The target is a helix-turn-helix protein from Hyphomicrobiales.

Target sequence: MVNRFQVCAARGWLGISQQELADLSGVAKRTIAHLETGDRIPHDRTLRDIQQALESRGVEFVFENGRGIGLRVHSPDWMDLRK

Starting minibinder sequence: MSREERLRELREALEEFSRETGIELSESQKREAEEFYDFFPGIGVDDLREVIRRAIEMVKRNGGRLPIEHIYAIMLIYAYNQ

Backbone model:
Amino acid sequence: MVNRFQVCAARGWLGISQQELADLSGVAKRTIAHLETGDRIPHDRTLRDIQQALESRGVEFVFENGRGIGLRVHSPDWMDLRK
Amino acid sequence: MSREERLRELREALEEFSRETGIELSESQKREAEEFYDFFPGIGVDDLREVIRRAIEMVKRNGGRLPIEHIYAIMLIYAYNQ
């Protein structure tokens, strides 16, 4: 499942507010805010809804051994940092 | 590199960011950045320095605004991009 750091990073990359993510995911804004601060981890279904909303906008989450470790985007401009 | 040494490097990088951009980070923002960097030990110091250099450039290009969330995104993308 995505962690709070991955959600925050993905939202930042997309340039959307917590309210905009709430609208996109169908999850209450307060739930997203509590997740990002680390105050509360929502149920797996809620995390999946948030993850799917962000993935629908072109973000790929990276996991290793079930732990969220990274983020990928498929923008050519960003790939100029590759090597 | 020890955890303490990594966090020292992060603090120095954030000071450079503030110096170059004029953007002052709150104590809570600095603490959050430390938690983020500590959570992803695979992000090396060289990656961190490049990310901060890119963040400074983005602030100058965007007229002095860069949400800290973009810095987190750049760190993750830089470390794990295909």

All structures and binding effects described here are computer predictions, not laboratory measurements.

## Round 1: Tyr72Thr

With Tyr72Thr, in the binder's fourth helix, computed binding goes down. The tyrosine lies against the target's Cys8 and Ala9, and the short threonine probably cannot cover that surface, though the mutant complex is too uncertain to inspect. Tyr72 stays.

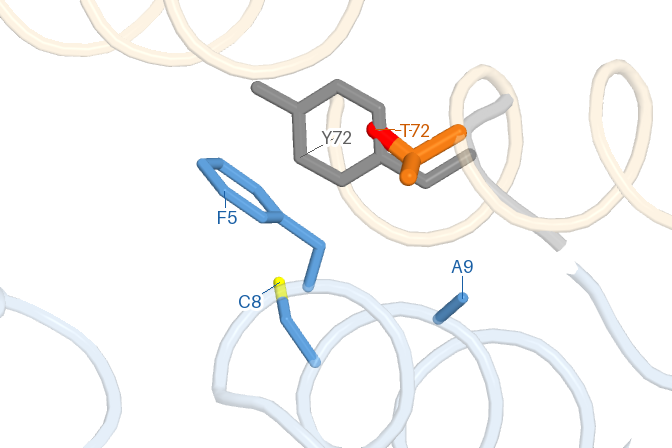
Tyr72Thr, with the old side chain in gray, the new one in orange, and target Phe5, Cys8 and Ala9 in blue. In every panel, a dashed line is a polar contact in that particular model; the discussion ignores those that don't recur across predictions.

## Round 2: Tyr80Asn

Tyr80Asn, at the end of the same helix, sends computed binding up. The tyrosine rests on target Ile69 and Gly70, whereas the asparagine touches Val62 and Gly70 and hydrogen bonds to the Ile69 backbone. The main-chain hydrogen bond to target Arg72 survives. A small amide seems well suited to the exposed backbone of this strand, and the mutation is kept.

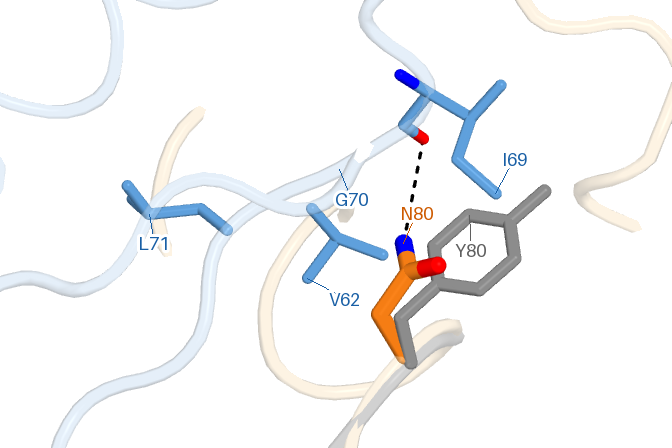
Tyr80Asn beside target Val62, Ile69, Gly70 and Leu71.

## Round 3: His70Ile

Near the start of the fourth helix, His70Ile takes computed binding up sharply. The histidine touches target Gly12 and Trp13 and hydrogen bonds to the Gly12 backbone; isoleucine simply sits against Gly12. Elsewhere, binder Met58 now reaches target Trp13, and binder Leu66 meets target Gly15 and Ile16.

A nonpolar side chain over the glycine may let this wider hydrophobic patch close. That apparently outweighs binder Glu35 leaving target Phe5 and binder Asn80 losing its hydrogen bond to target Ile69. The best design so far now carries Tyr80Asn + His70Ile.

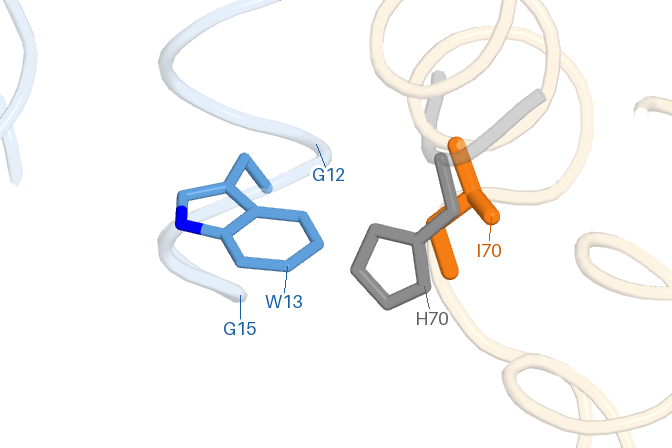
His70Ile with target Gly12, Trp13 and Gly15.

## Round 4: Glu32Ile + Ala73Leu

Glu32Ile + Ala73Leu changes the second and fourth helices, and computed binding goes down steeply, leaving no reliable model of the complex. Isoleucine cannot replace the salt bridge from Glu32 to target Arg4, and leucine may be too large where Ala73 fits against target Ala9 and Trp13. Either could be responsible, and neither is kept.

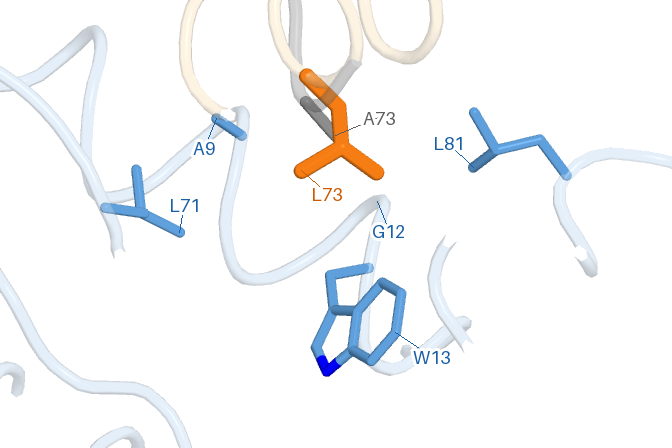
Ala73Leu among target Ala9, Gly12, Trp13 and Leu71.

## Round 5: Arg65Tyr

Arg65Tyr, in the loop before the fourth helix, brings computed binding far down. The arginine only brushes target Gly15, Ser17 and Glu20, and the tyrosine finds no lasting partner. Although some contacts appear elsewhere, binder Met58 leaves target Trp13, and binder Leu66 leaves target Gly15 and Ile16. The cost may therefore be indirect, through the seating of the loop. Arg65 is retained.

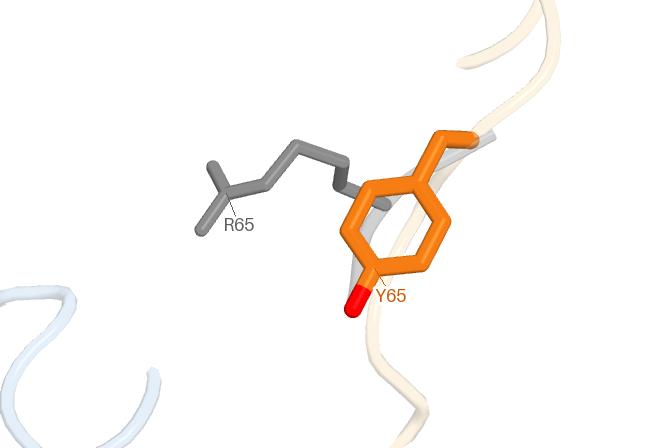
Arg65Tyr, with the old binder superimposed on the new pose.

## Round 6: Phe36Trp + Gln82Glu

For Phe36Trp + Gln82Glu, computed binding goes down heavily, and the pair is discarded. Phe36, in the binder's second helix, leans on target Phe5, while the terminal Gln82 has no stable partner. Crowding by the larger tryptophan is plausible, but the mutant cannot be placed reliably, and the added negative charge may also contribute.

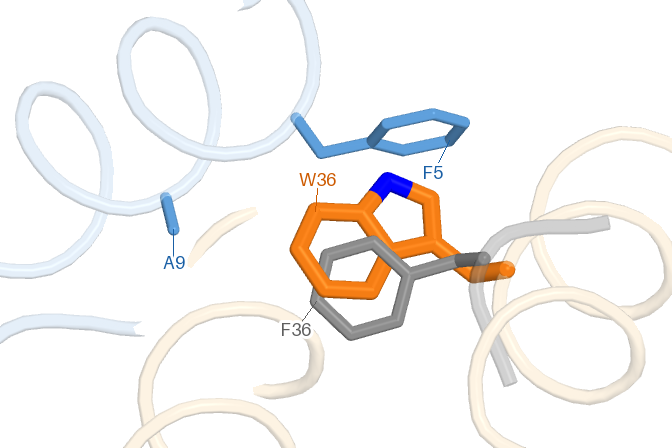
Phe36Trp next to target Phe5 and Ala9.

## Round 7: Glu69Asp

Glu69Asp shortens a fourth-helix side chain by one methylene, and computed binding goes a long way down. The glutamate lies along target Cys8 and Arg11 and forms a salt bridge with that arginine. Aspartate keeps the charge but presumably lacks the reach, although there is no trustworthy mutant structure to confirm this. Glu69 remains.

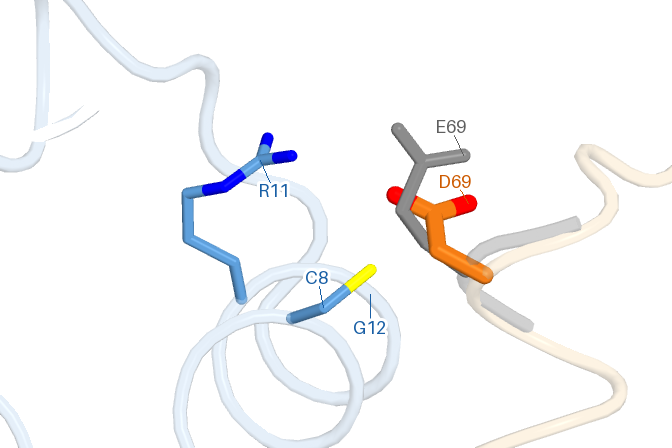
Glu69Asp with target Cys8, Arg11 and Gly12.

## Round 8: Ile77Ala + Asn80Tyr

Ile77Ala + Asn80Tyr, both in the fourth helix, drives computed binding down sharply. Ile77 nestles among target Trp13, Leu71, Val73 and Trp78, whereas alanine only grazes Trp13 and Leu71. The restored tyrosine hydrogen bonds to the backbone of target Ile69, but gives up the asparagine's contact with Val62 and its current hydrogen bonds to Leu71 and Arg72. Both changes probably cost something, and neither is carried forward.

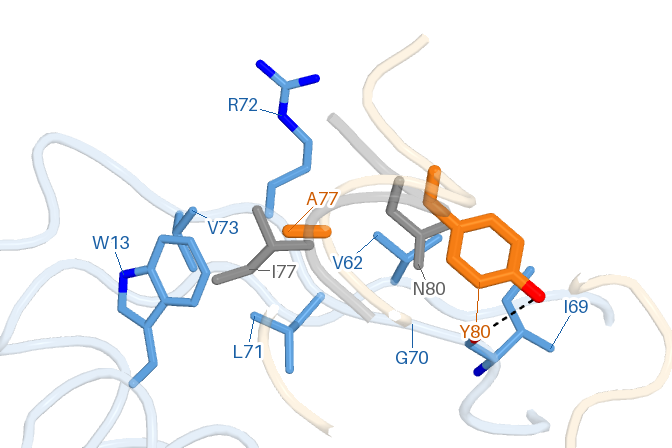
Ile77Ala + Asn80Tyr with target Trp13, Val62 and Ile69 through Val73.

## Round 9: Ile77Leu

Ile77Leu leaves computed binding essentially unchanged. Leucine keeps the isoleucine's hydrophobic partners and also touches target Arg72, while binder Asn81 gains a hydrogen bond to the backbone of target Leu71. These additions bring no clear benefit, and the site appears to care more about nonpolar volume than about branching. The best design so far keeps Ile77.

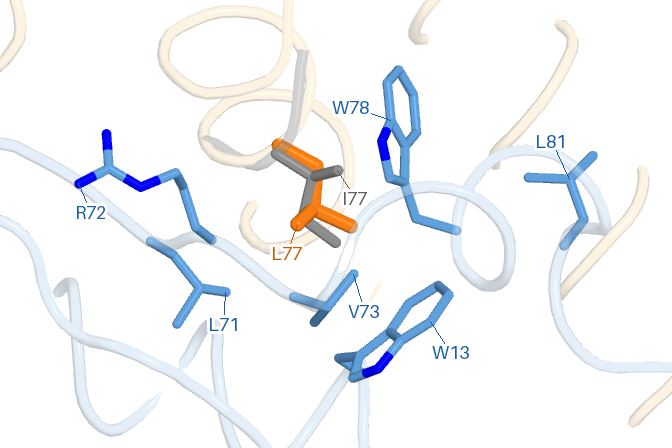
Ile77Leu among target Trp13, Leu71, Arg72, Val73 and Trp78.

## Round 10: Arg54Val

In the third helix, Arg54Val pulls computed binding far down and is dropped. The arginine skims target Asp80 and Leu81, valine makes no persistent contact, and binder Asn81 loses touch with target Trp78. A lost attraction to the aspartate may matter, but such faint contacts do not explain so large an effect.

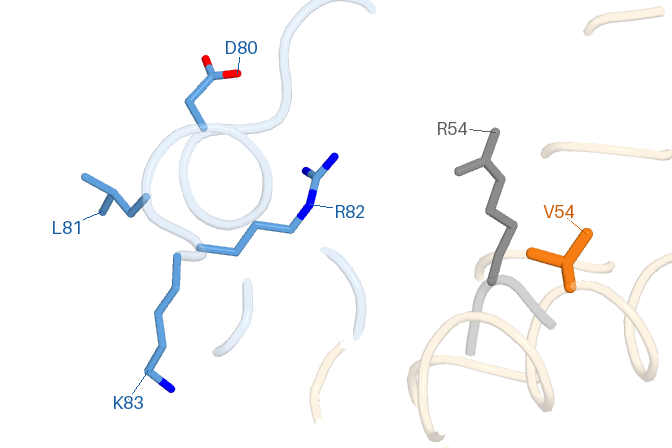
Arg54Val near target Asp80, Leu81, Arg82 and Lys83.

## Round 11: Glu69Asn

With Glu69Asn, computed binding goes down markedly. The neutral asparagine touches target Cys8 and Gly12 but cannot form the salt bridge to Arg11, and binder Met58 and Leu66 lose the contacts they gained in round 3. Together with the aspartate result, this suggests that the position needs both charge and length, so glutamate stays.

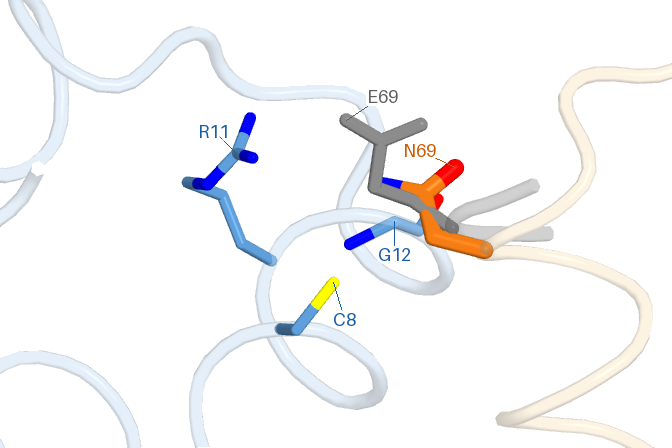
Glu69Asn beside target Cys8, Arg11 and Gly12.

## Round 12: Ile68Val + Ile74Gln

Ile68Val + Ile74Gln, in the fourth helix, moves computed binding up. Neither isoleucine engages the target consistently, nor does the new valine, and the glutamine only just reaches target Trp13. Meanwhile, binder Ile77, Tyr78 and Asn81 all lose contact with target Trp78. The contacts offer no clear explanation, and neither mutation can be credited alone. Both join the best design so far.

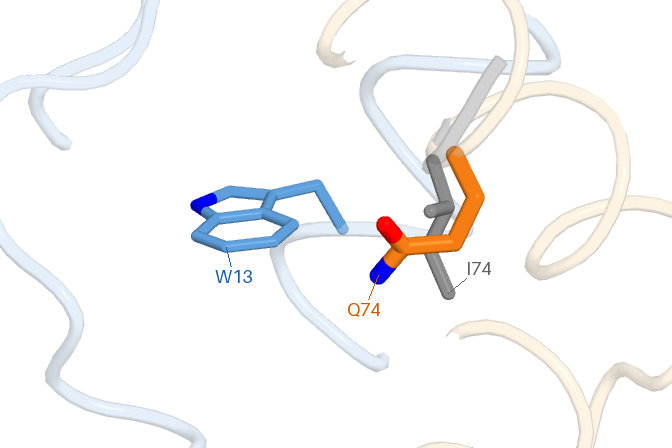
Ile74Gln alongside target Trp13.

## Round 13: Ile77Ala

On its own, Ile77Ala sends computed binding down steeply, and the binder's placement becomes uncertain. Isoleucine fills the space between target Trp13, Leu71 and Val73, where a methyl group would probably leave a cavity. That reading fits the tolerance for leucine and suggests that the alanine contributes to the drop in round 8. Ile77 is kept.

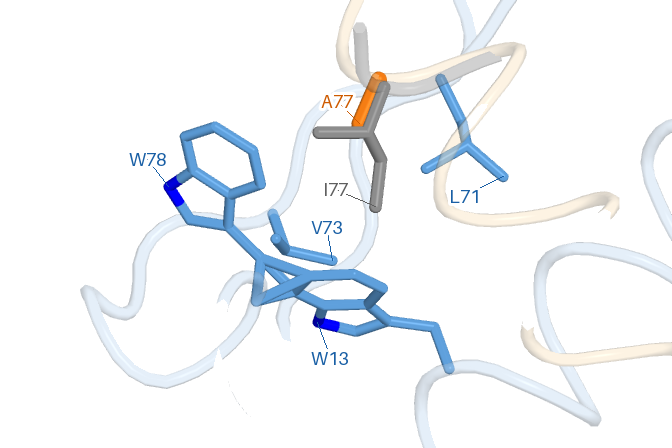
Ile77Ala with target Trp13, Leu71, Val73 and Trp78.

## Round 14: Arg65Leu

When the loop carries Arg65Leu, computed binding goes far down. The arginine has just a glancing contact with target Gly15, and leucine makes none that lasts, so the contacts leave the result unexplained. Since tyrosine also fares badly, the loop may depend on a charged or strongly polar residue here. Arg65 stays.

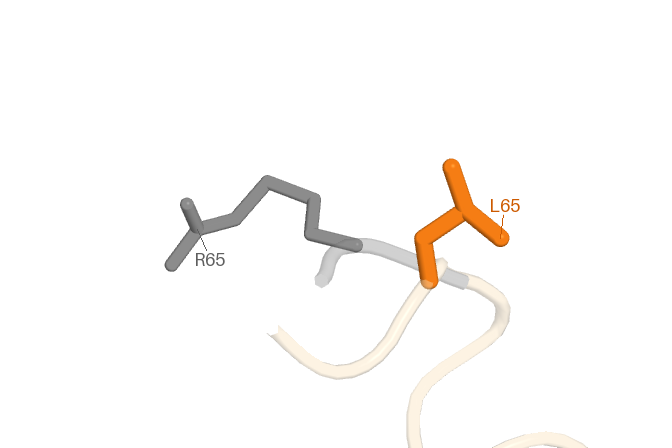
Arg65Leu, with the old binder overlaid on the new pose.

## Round 15: Phe40Arg

Phe40Arg, in the loop after the second helix, takes computed binding down by a wide margin. The phenylalanine lies against target Phe5 and Ile69, a nonpolar patch that probably offers little to a charged group. Arginine fails to settle on the target, and the binder shifts: its Phe39 loses contact with target Asn3 and the hydrogen bond to Arg67, and its Leu76 leaves target Leu71. The mutation is rejected.

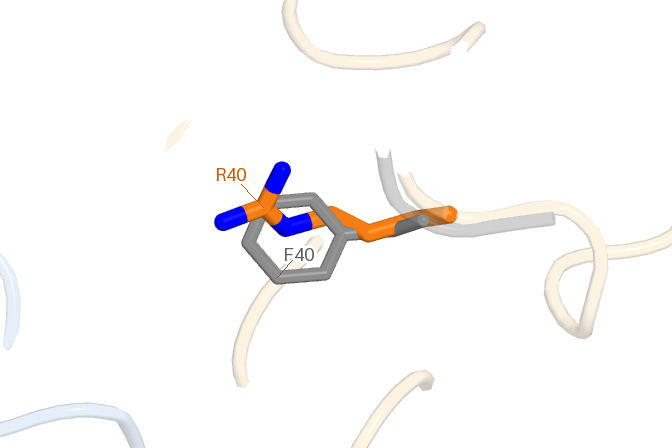
Phe40Arg, with the old binder aligned to the new pose.

## Round 16: Phe39Met

At the end of the second helix, Phe39Met brings computed binding down. Methionine still touches target Phe5 and keeps the main-chain hydrogen bond to Arg67, but loses the ring's packing against Asn3 and Arg67. Binder Asn80 also loses its hydrogen bond to target Arg72. Gains elsewhere, including a salt bridge from binder Glu32 to target Arg4, do not compensate. A flat ring seems to cover this surface better, and Phe39 remains.

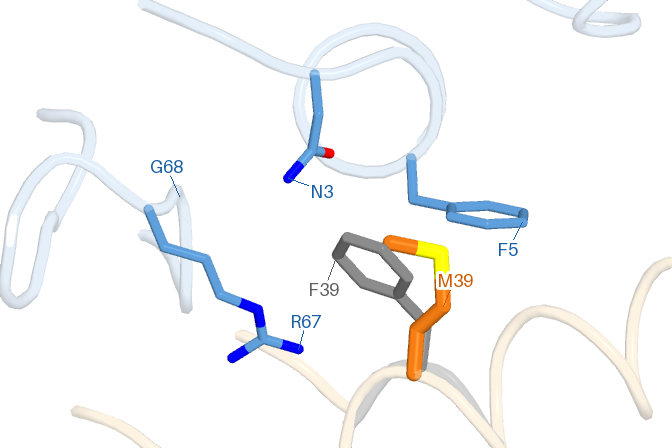
Phe39Met among target Asn3, Phe5, Arg67 and Gly68.

## Round 17: Ile70His

Ile70His restores the starting residue, and computed binding goes down sharply. Histidine still touches target Gly12, and it reaches Met79 and hydrogen bonds to Asp77. However, binder Met58 comes away from target Trp13, and binder Leu66 from target Gly15 and Ile16. This mirrors round 3 and supports the idea that isoleucine helps through the packing it allows nearby. Ile70 is retained.

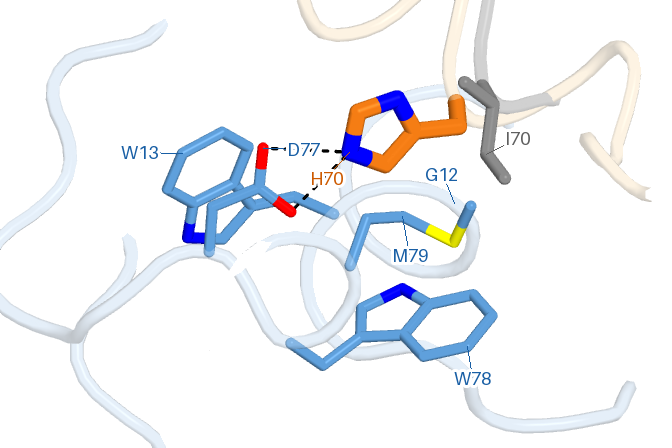
Ile70His with target Gly12, Trp13, Asp77, Trp78 and Met79.

## The final design and what the target favors

The best design overall carries Ile68Val + His70Ile + Ile74Gln + Tyr80Asn. Its computed binding is far above that of the starting design, and its interface is predicted with confidence.

Final sequence: MSREERLRELREALEEFSRETGIELSESQKREAEEFYDFFPGIGVDDLREVIRRAIEMVKRNGGRLPVEIIYAQMLIYANNQ

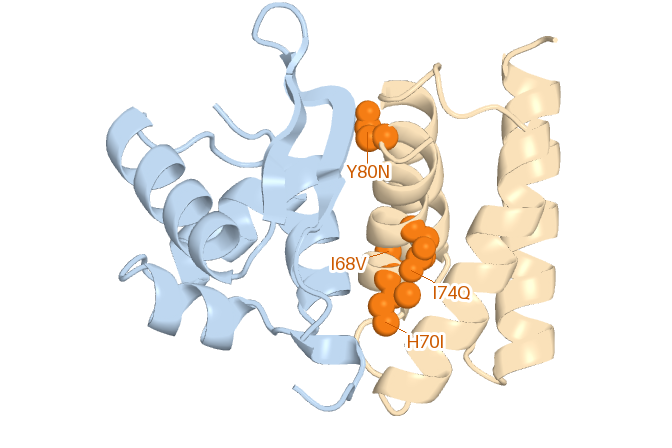
The whole final complex, with the target in pale blue, the binder in pale orange, and side chains that differ from the start as orange spheres.

The predictions favor a binder whose fourth helix presents a mostly nonpolar face: isoleucine at position 70 over target Gly12, tyrosine at 72 against target Cys8 and Ala9, and isoleucine or leucine at 77 between target Trp13, Leu71 and Val73. Binder Ala73 and Leu76 complete this face, with Met58 and Leu66 alongside, though none of these is tested alone. The favored polar residues sit at either end: glutamate at 69 to reach target Arg11, and asparagine at 80 to meet the target's strand backbone. Around target Phe5, the models favor an aromatic cluster of binder Phe39, Phe40 and, less certainly, Phe36.

The predictions argue against shrinking binder positions 72 or 77, shortening or neutralizing Glu69, returning histidine to 70, or putting arginine at 40. They also favor keeping the binder's Arg54 and Arg65, whose replacement is costly to computed binding even though they hardly meet the target.